A nanobody against bacterial immunity protein 27

The starting design is a 121-residue nanobody (VHH) modelled against immunity protein 27 of a bacterial polymorphic toxin system. It meets the target with all three CDR loops and part of its framework.

Target sequence: MKLKSEETKLIGNWIFDNEKIITDPVSERINYLIKNYLIKIKTDESGWDILYQDIEDKRYWELIFSQSNLQGGGPPSLLSIDETIAKKKYNILNK

Starting nanobody: QVQLVESGGGLVQAGGSLRLSCAASGFTASDYATHWYRQAPGKEREWVAAIFVVGGATHYADSVKGRFTISRDNAKNTVYLQMNSLKPEDTAVYYCNVNILDLFAGAFDYWGQGTQVTVSA

Computed backbone of the complex, before any changes:
């Protein structure tokens, strides 16, 4: 579903279910947003963090993988980020 | 193995049209958002347009709205960028991109090699 104005973070998790690891509903929602509502702006210098922008309200969001001891950095998280901070972190020039 | 190959660039006079193609292999293009970017000499790469999964929804940068149209042909596994009313400011190398999020393995970023578009005054 679309991001609500009051949401600032979506924290994905992996769940152990019936002796296998599955994704949780938040991880699935993050993937859905990337496929349908988020414009990819830029990847950071590390190659891990990806900056997106919501088409409707223009807020910036970062896709991050903060559990470095897990495959692929663990489950995804999508975190809102202030425009000024995003431009500095991702080396974005004003247009 | 995932591959994106752009084609259709060339030299065109201002006011002219070109159609760019982004041929995808190794994955089904309709399962992921596909984006077009462009990079002019001495400038940063900038986002141009996207086609999304649900309903094939499209979105455009303000600088190209009304002139460019992104579309997808699922039978050919190819995404197109129709560029009309071209301006010298549209001169750039155009890239298509897909970012594939694997919920267990992380995000994978795939780019084509780019196709040059040159618009003469």
């Amino acid at each position: 579903m679309k991001l609500k104005s009051e949401e600032t973070k979506l924290i994905g998790n992996w769940i152990f279910d019936n002796e296998k690891i599955i994704t949780d509903p938040v991880s699935e929602r993050i993937n859905y947003l990337i496929k349908n509502y988020l414009i990819k702006i830029k990847t950071d210098e590390s190659g891990w963090d990806i900056l997106y922008q919501d088409i409707e309200d223009k807020r910036y969001w970062e896709l991050i993988f903060s559990q470095s001891n897990l495959q692929g950095g663990g489950p995804p998280s999508l975190l809102s980020i202030d425009e000024t901070i995003a431009k500095k972190k991702y080396n974005i020039l004003n247009k | 193995q995932v591959q994106l190959v752009e084609s259709g660039g060339g030299l065109v006079q201002a006011g002219g049209s070109l159609r760019l193609s982004c041929a995808a292999s190794g994955f089904t293009a309709s399962d992921y958002a596909t984006h077009w970017y462009r990079q002019a000499p001495g400038k940063e790469r900038e986002w141009v347009a996207a086609i999304f999964v649900v309903g094939g929804a499209t979105h455009y940068a303000d600088s190209v709205k009304g002139r460019f149209t992104i579309s997808r042909d699922n039978a050919k596994n190819t995404v197109y960028l129709q560029m009309n009313s071209l301006k010298p400011e549209d001169t750039a190398v155009y890239y298509c991109n897909v970012n594939i999020l694997d919920l267990f393995a992380g995000a994978f970023d795939y780019w084509g090699q780019g196709t040059q578009v040159t618009v003469s005054a």

Numbering runs sequentially along each chain, without an antibody scheme. All structures here are computed, and mutants are judged by prediction, not by measured binding.

CDR1 and CDR2 gather around K35 and N36 on a target helix. The framework lies along the following strand, at target I39, K40 and K42. CDR3 sets L101 against target N31, I34 and F65, while its L103 and F104 reach the surface around target W14 and T23. Each mutant is made from the working design, the best so far, and compared with it.

With F to L at position 104, in CDR3, predicted affinity is essentially unchanged. Phenylalanine rests against target strand residues W14, I21, I22 and T23, and leucine keeps all but I22. The patch appears to accept an aliphatic side chain as readily as a ring. The working design keeps F104.

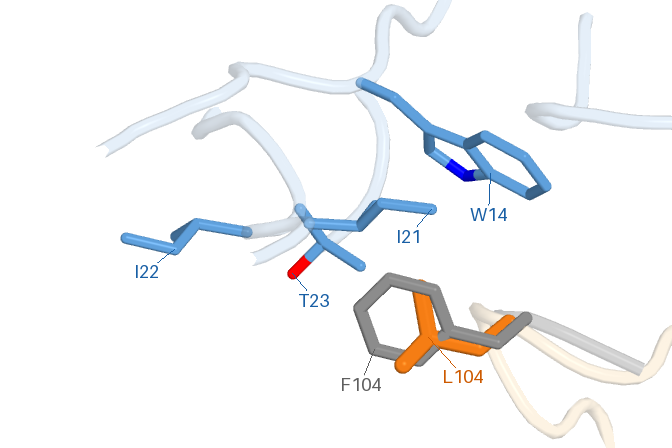
F to L at position 104 beside target W14, I21, I22 and T23, with the old side chain gray, the new one orange and target residues blue. In every panel, a dashed line is a polar contact in that particular model; a bond that most other predictions lack is treated as absent in the text.

Changing N to W at position 97, at the base of CDR3, has a strongly negative predicted effect. The asparagine only grazes target K40, and the mutant cannot be placed reliably on the target. A bulky indole may simply have no room here.

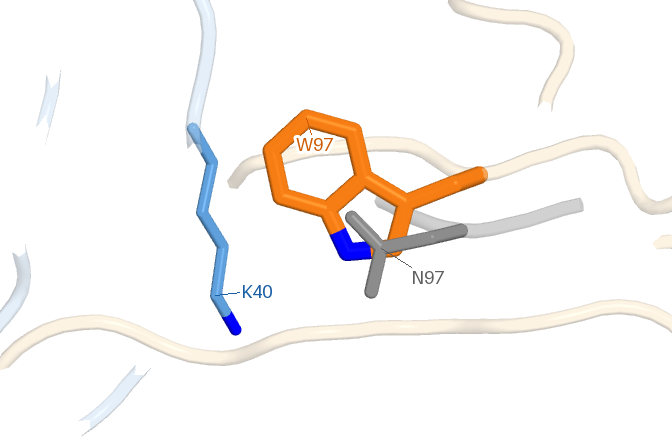
N to W at position 97, near target K40.

A to V at position 33, in CDR1, underperforms badly in silico. The alanine sits against target K35, and valine leaves the binding geometry uncertain. Even two extra methyl groups may crowd the approach to the helix.

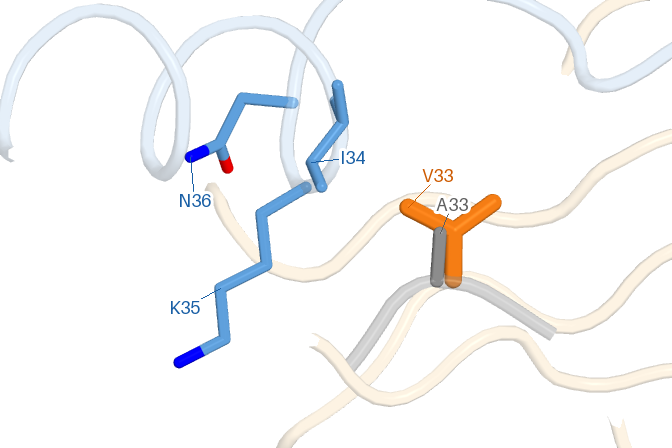
A to V at position 33, with target I34, K35 and N36.

Predicted affinity is higher with A to L at position 105, in CDR3. Alanine only brushes target Q71 and G72, whereas leucine settles against Q71. Elsewhere, binder W47 picks up target I55 and binder L103 loses target P76. The longer side chain probably helps by covering the glutamine's methylene groups. L105 joins the working design.

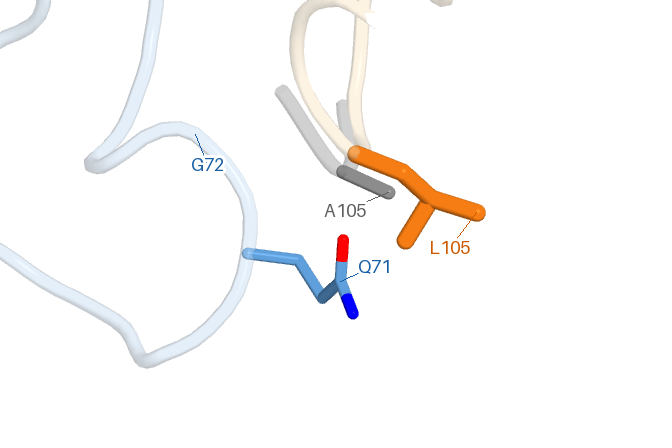
A to L at position 105, near target Q71 and G72.

For A to Y at position 33, predicted affinity is far lower. The small side chain beside target K35 becomes a large ring, and no dependable complex emerges. Together with the valine mutant, this suggests a tight space suited to alanine.

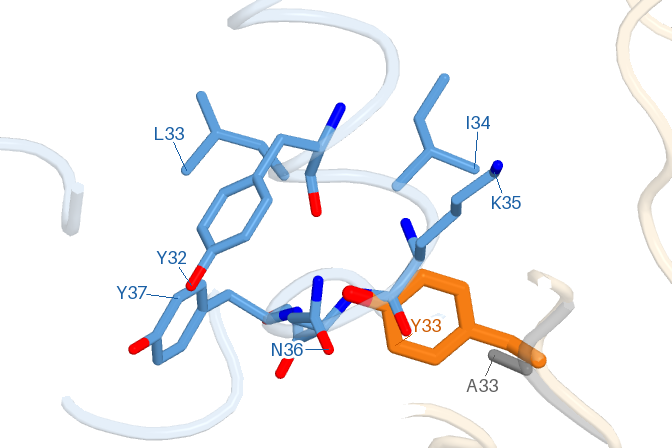
A to Y at position 33, laid onto the working design's pose, with target residues Y32 through Y37.

The predicted effect of F to Y at position 52, in CDR2, is negative. Tyrosine keeps phenylalanine's contacts with target K35, N36 and Y37, reaches L38 and hydrogen bonds to its backbone. However, binder E44, W47 and V54 lose interactions with target L93, I55 and Y32, respectively. Accommodating the hydroxyl may shift the nanobody at a cost the new bond does not repay.

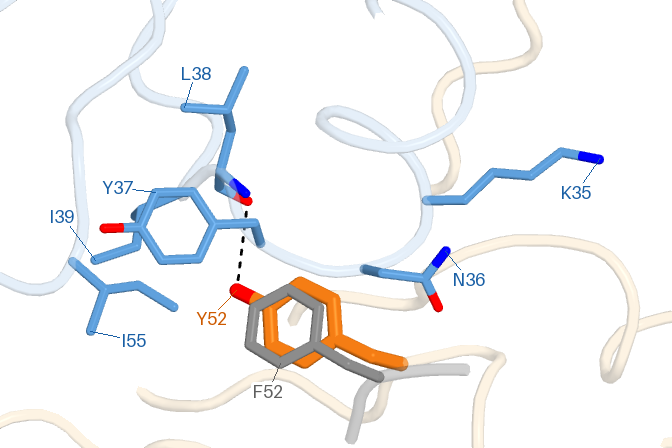
F to Y at position 52, with target K35 through I39 and I55.

G to R at position 106, in CDR3, falls far behind the working design in silico. Glycine passes lightly by target F65 and G72, while the arginine mutant has no trustworthy placement. The loop may need the clearance or backbone freedom that glycine allows.

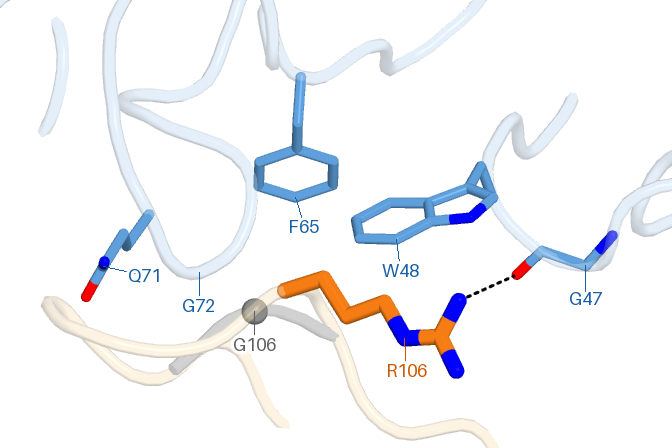
G to R at position 106, with target G47, W48, F65, Q71 and G72.

Substituting L to G at position 105 lowers predicted affinity sharply. The contact with target Q71 disappears, leaving only a faint touch on G72, and binder W47 and L103 lose target I55 and E28. As with the earlier move from alanine to leucine, the result favors a substantial side chain here. Glycine may also loosen the loop.

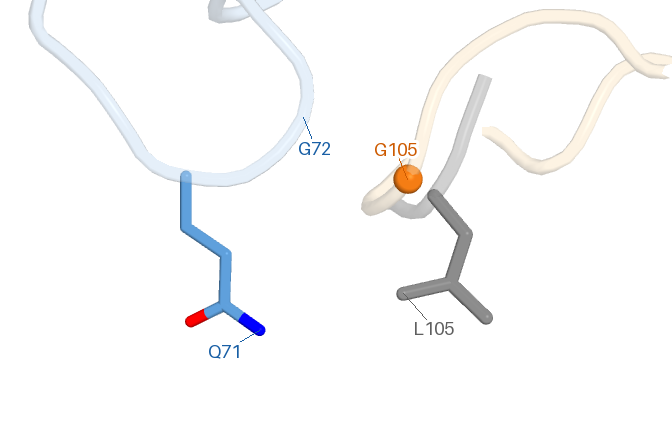
L to G at position 105, near target Q71 and G72.

The mutant with L to I at position 101, in CDR3, underperforms by a wide margin in silico. Leucine spans target N31 and I34 on the helix and F65 on a strand, but isoleucine retains only I34. Other contacts rearrange, with both gains and losses. Since the two residues are isomers, shape is the likely cause: branching closer to the backbone seems to prevent the same reach.

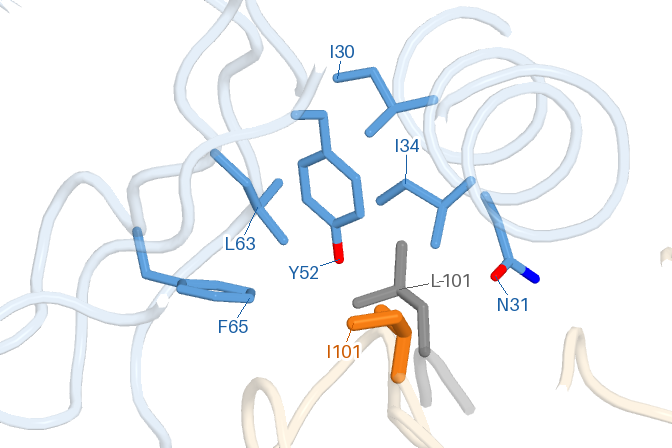
L to I at position 101, with target I30, N31, I34, Y52, L63 and F65.

With L to Y at position 103, also in CDR3, predicted affinity is lower. Tyrosine preserves the backbone hydrogen bond to target W14 and the contacts with T23, S27 and E28, and adds a hydrogen bond to N31. Its binder neighbor F104 loses target T23. The larger ring may displace that neighbor, though the contacts explain the decline only weakly.

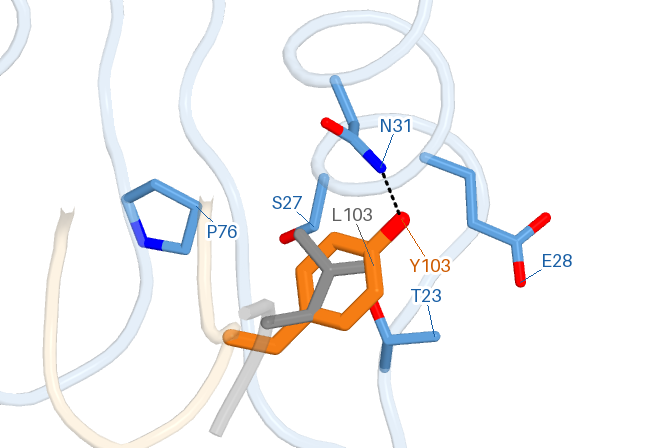
L to Y at position 103, with target T23, S27, E28, N31 and P76.

F to V at position 108, late in CDR3, has a large negative predicted effect. The phenylalanine makes no lasting contact with the target, yet the mutant has no well-defined bound position. Interface contacts do not explain this; the ring may support the loop from within the nanobody.

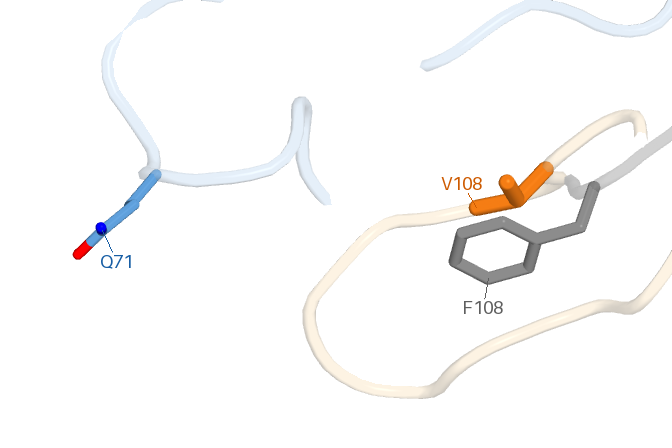
F to V at position 108, with target Q71.

N to L at position 99, in CDR3, outperforms the working design in silico. Asparagine's hydrogen bond to target Y52 gives way to leucine contacts with target K40 and I50. Binder H35 also gains target K40, and binder F52 gains target L38 and I39, while binder W47 and D109 lose some contact with target I55 and K40. Nonpolar burial against an isoleucine and the lysine's hydrocarbon stem plausibly outweighs the lost bond. L99 is carried forward alongside L105.

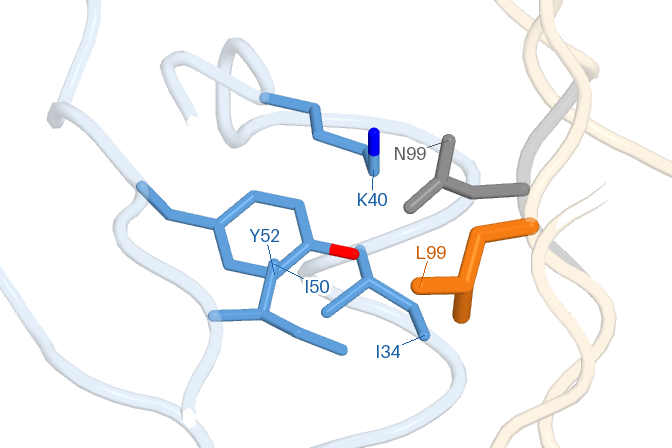
N to L at position 99, with target I34, K40, I50 and Y52.

Predicted affinity drops steeply for L to P at position 101. Leucine's bridge across target N31, I34 and F65 is replaced by a short ring that constrains the backbone, and the complex is not modelled with confidence. Like the isoleucine mutant, this points to a need for leucine's reach and shape.

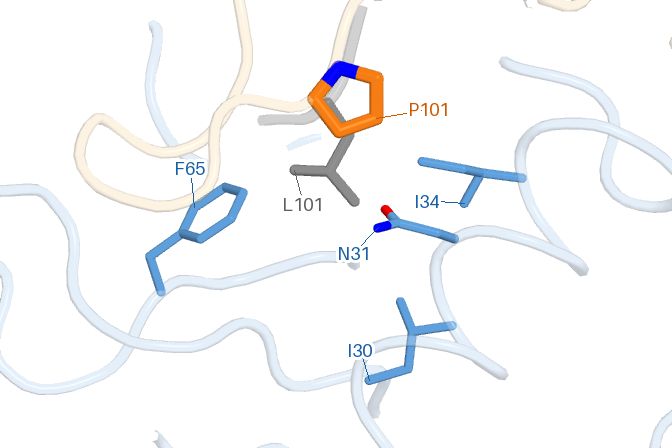
L to P at position 101, with target I30, N31, I34 and F65.

The predicted effect of G to P at position 106 is heavily negative. Glycine here skims target F65 and G73, and proline leaves the nanobody without a reliable placement. Arginine and proline have little in common, so losing glycine's small size or flexibility is the simplest explanation for both.

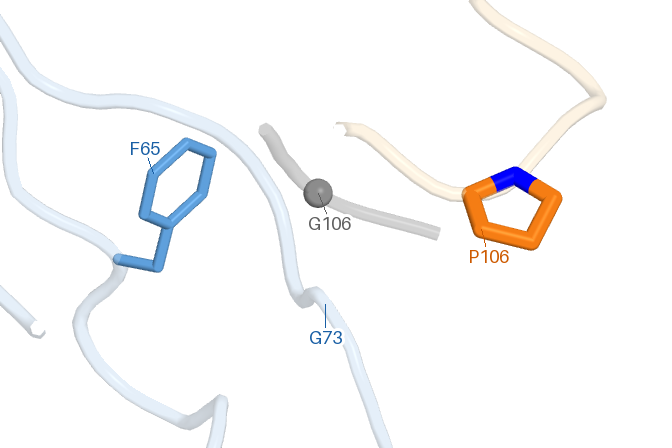
G to P at position 106, laid onto the working design's pose, with target F65 and G73.

A to Q at position 107, in CDR3, gives lower predicted affinity. Glutamine keeps alanine's contact with target F65, adds I50 and hydrogen bonds to the backbone of target G47. These gains do not account for the result. Burying a flexible polar chain beside hydrophobic residues may cost more than it returns.

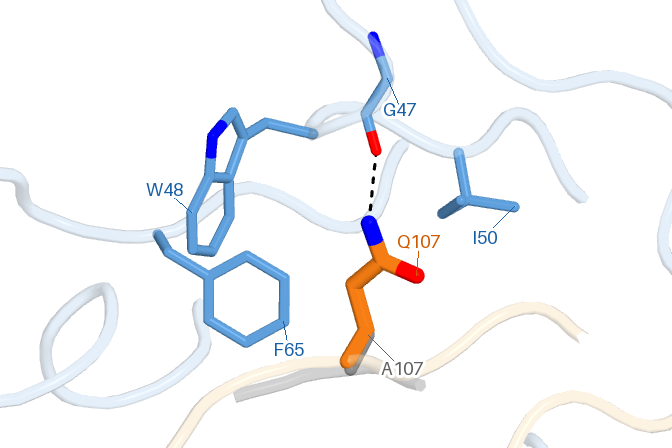
A to Q at position 107, with target G47, W48, I50 and F65.

In silico, N to R at position 97 underperforms severely. In the working design, the asparagine now lies against target K40 and hydrogen bonds to it, whereas the arginine mutant has no credible bound arrangement. Charge repulsion could contribute, but the similar result with neutral tryptophan suggests that size matters.

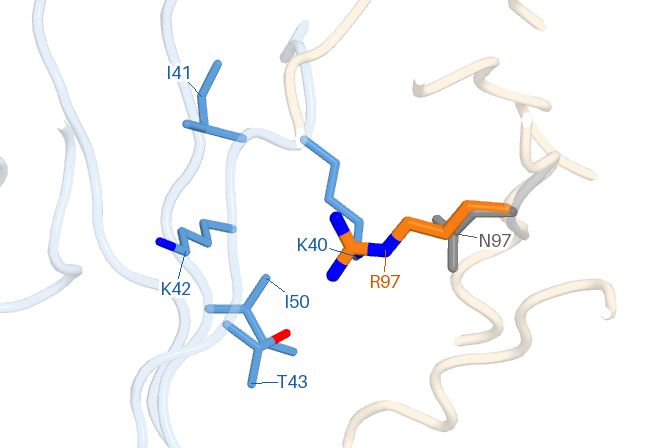
N to R at position 97, laid onto the working design's pose, with target K40, I41, K42, T43 and I50.

The best design overall carries A to L at position 105 and N to L at position 99. Its predicted affinity is far higher than that of the starting design, and its interface is modelled with confidence.

Final nanobody: QVQLVESGGGLVQAGGSLRLSCAASGFTASDYATHWYRQAPGKEREWVAAIFVVGGATHYADSVKGRFTISRDNAKNTVYLQMNSLKPEDTAVYYCNVLILDLFLGAFDYWGQGTQVTVSA

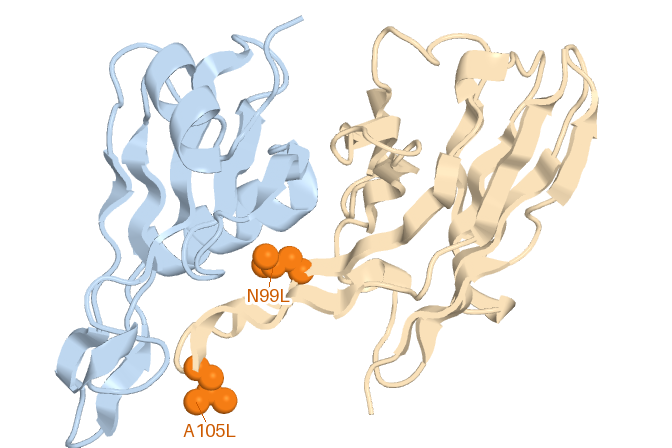
The final complex, with the target pale blue, the nanobody pale orange and the side chains that differ from the start as orange spheres.

Against this target, the predictions favor well-fitted nonpolar side chains in CDR3: leucine at 99 for target K40 and I50, at 101 for N31, I34 and F65, and at 103 for T23, S27 and E28. Phenylalanine or leucine serves at 104, beside target W14 and I21. Leucine is also favored at 105, although its contact with target Q71 is not evident in the final model. Around target K35 and N36, the preference is for a small A33 and a plain aromatic F52, alongside backbone hydrogen bonds from binder D31, V53 and V54. Target K40 takes polar partners in binder N97 and D109.

The predictions also favor keeping binder G106, A107 and F108. They argue against extra bulk at 33 or 97, isoleucine or proline at 101, and glycine at 105. Larger polar side chains at 52, 103 and 107 each add a hydrogen bond yet lower predicted affinity, so a new bond alone is a poor reason to keep a substitution.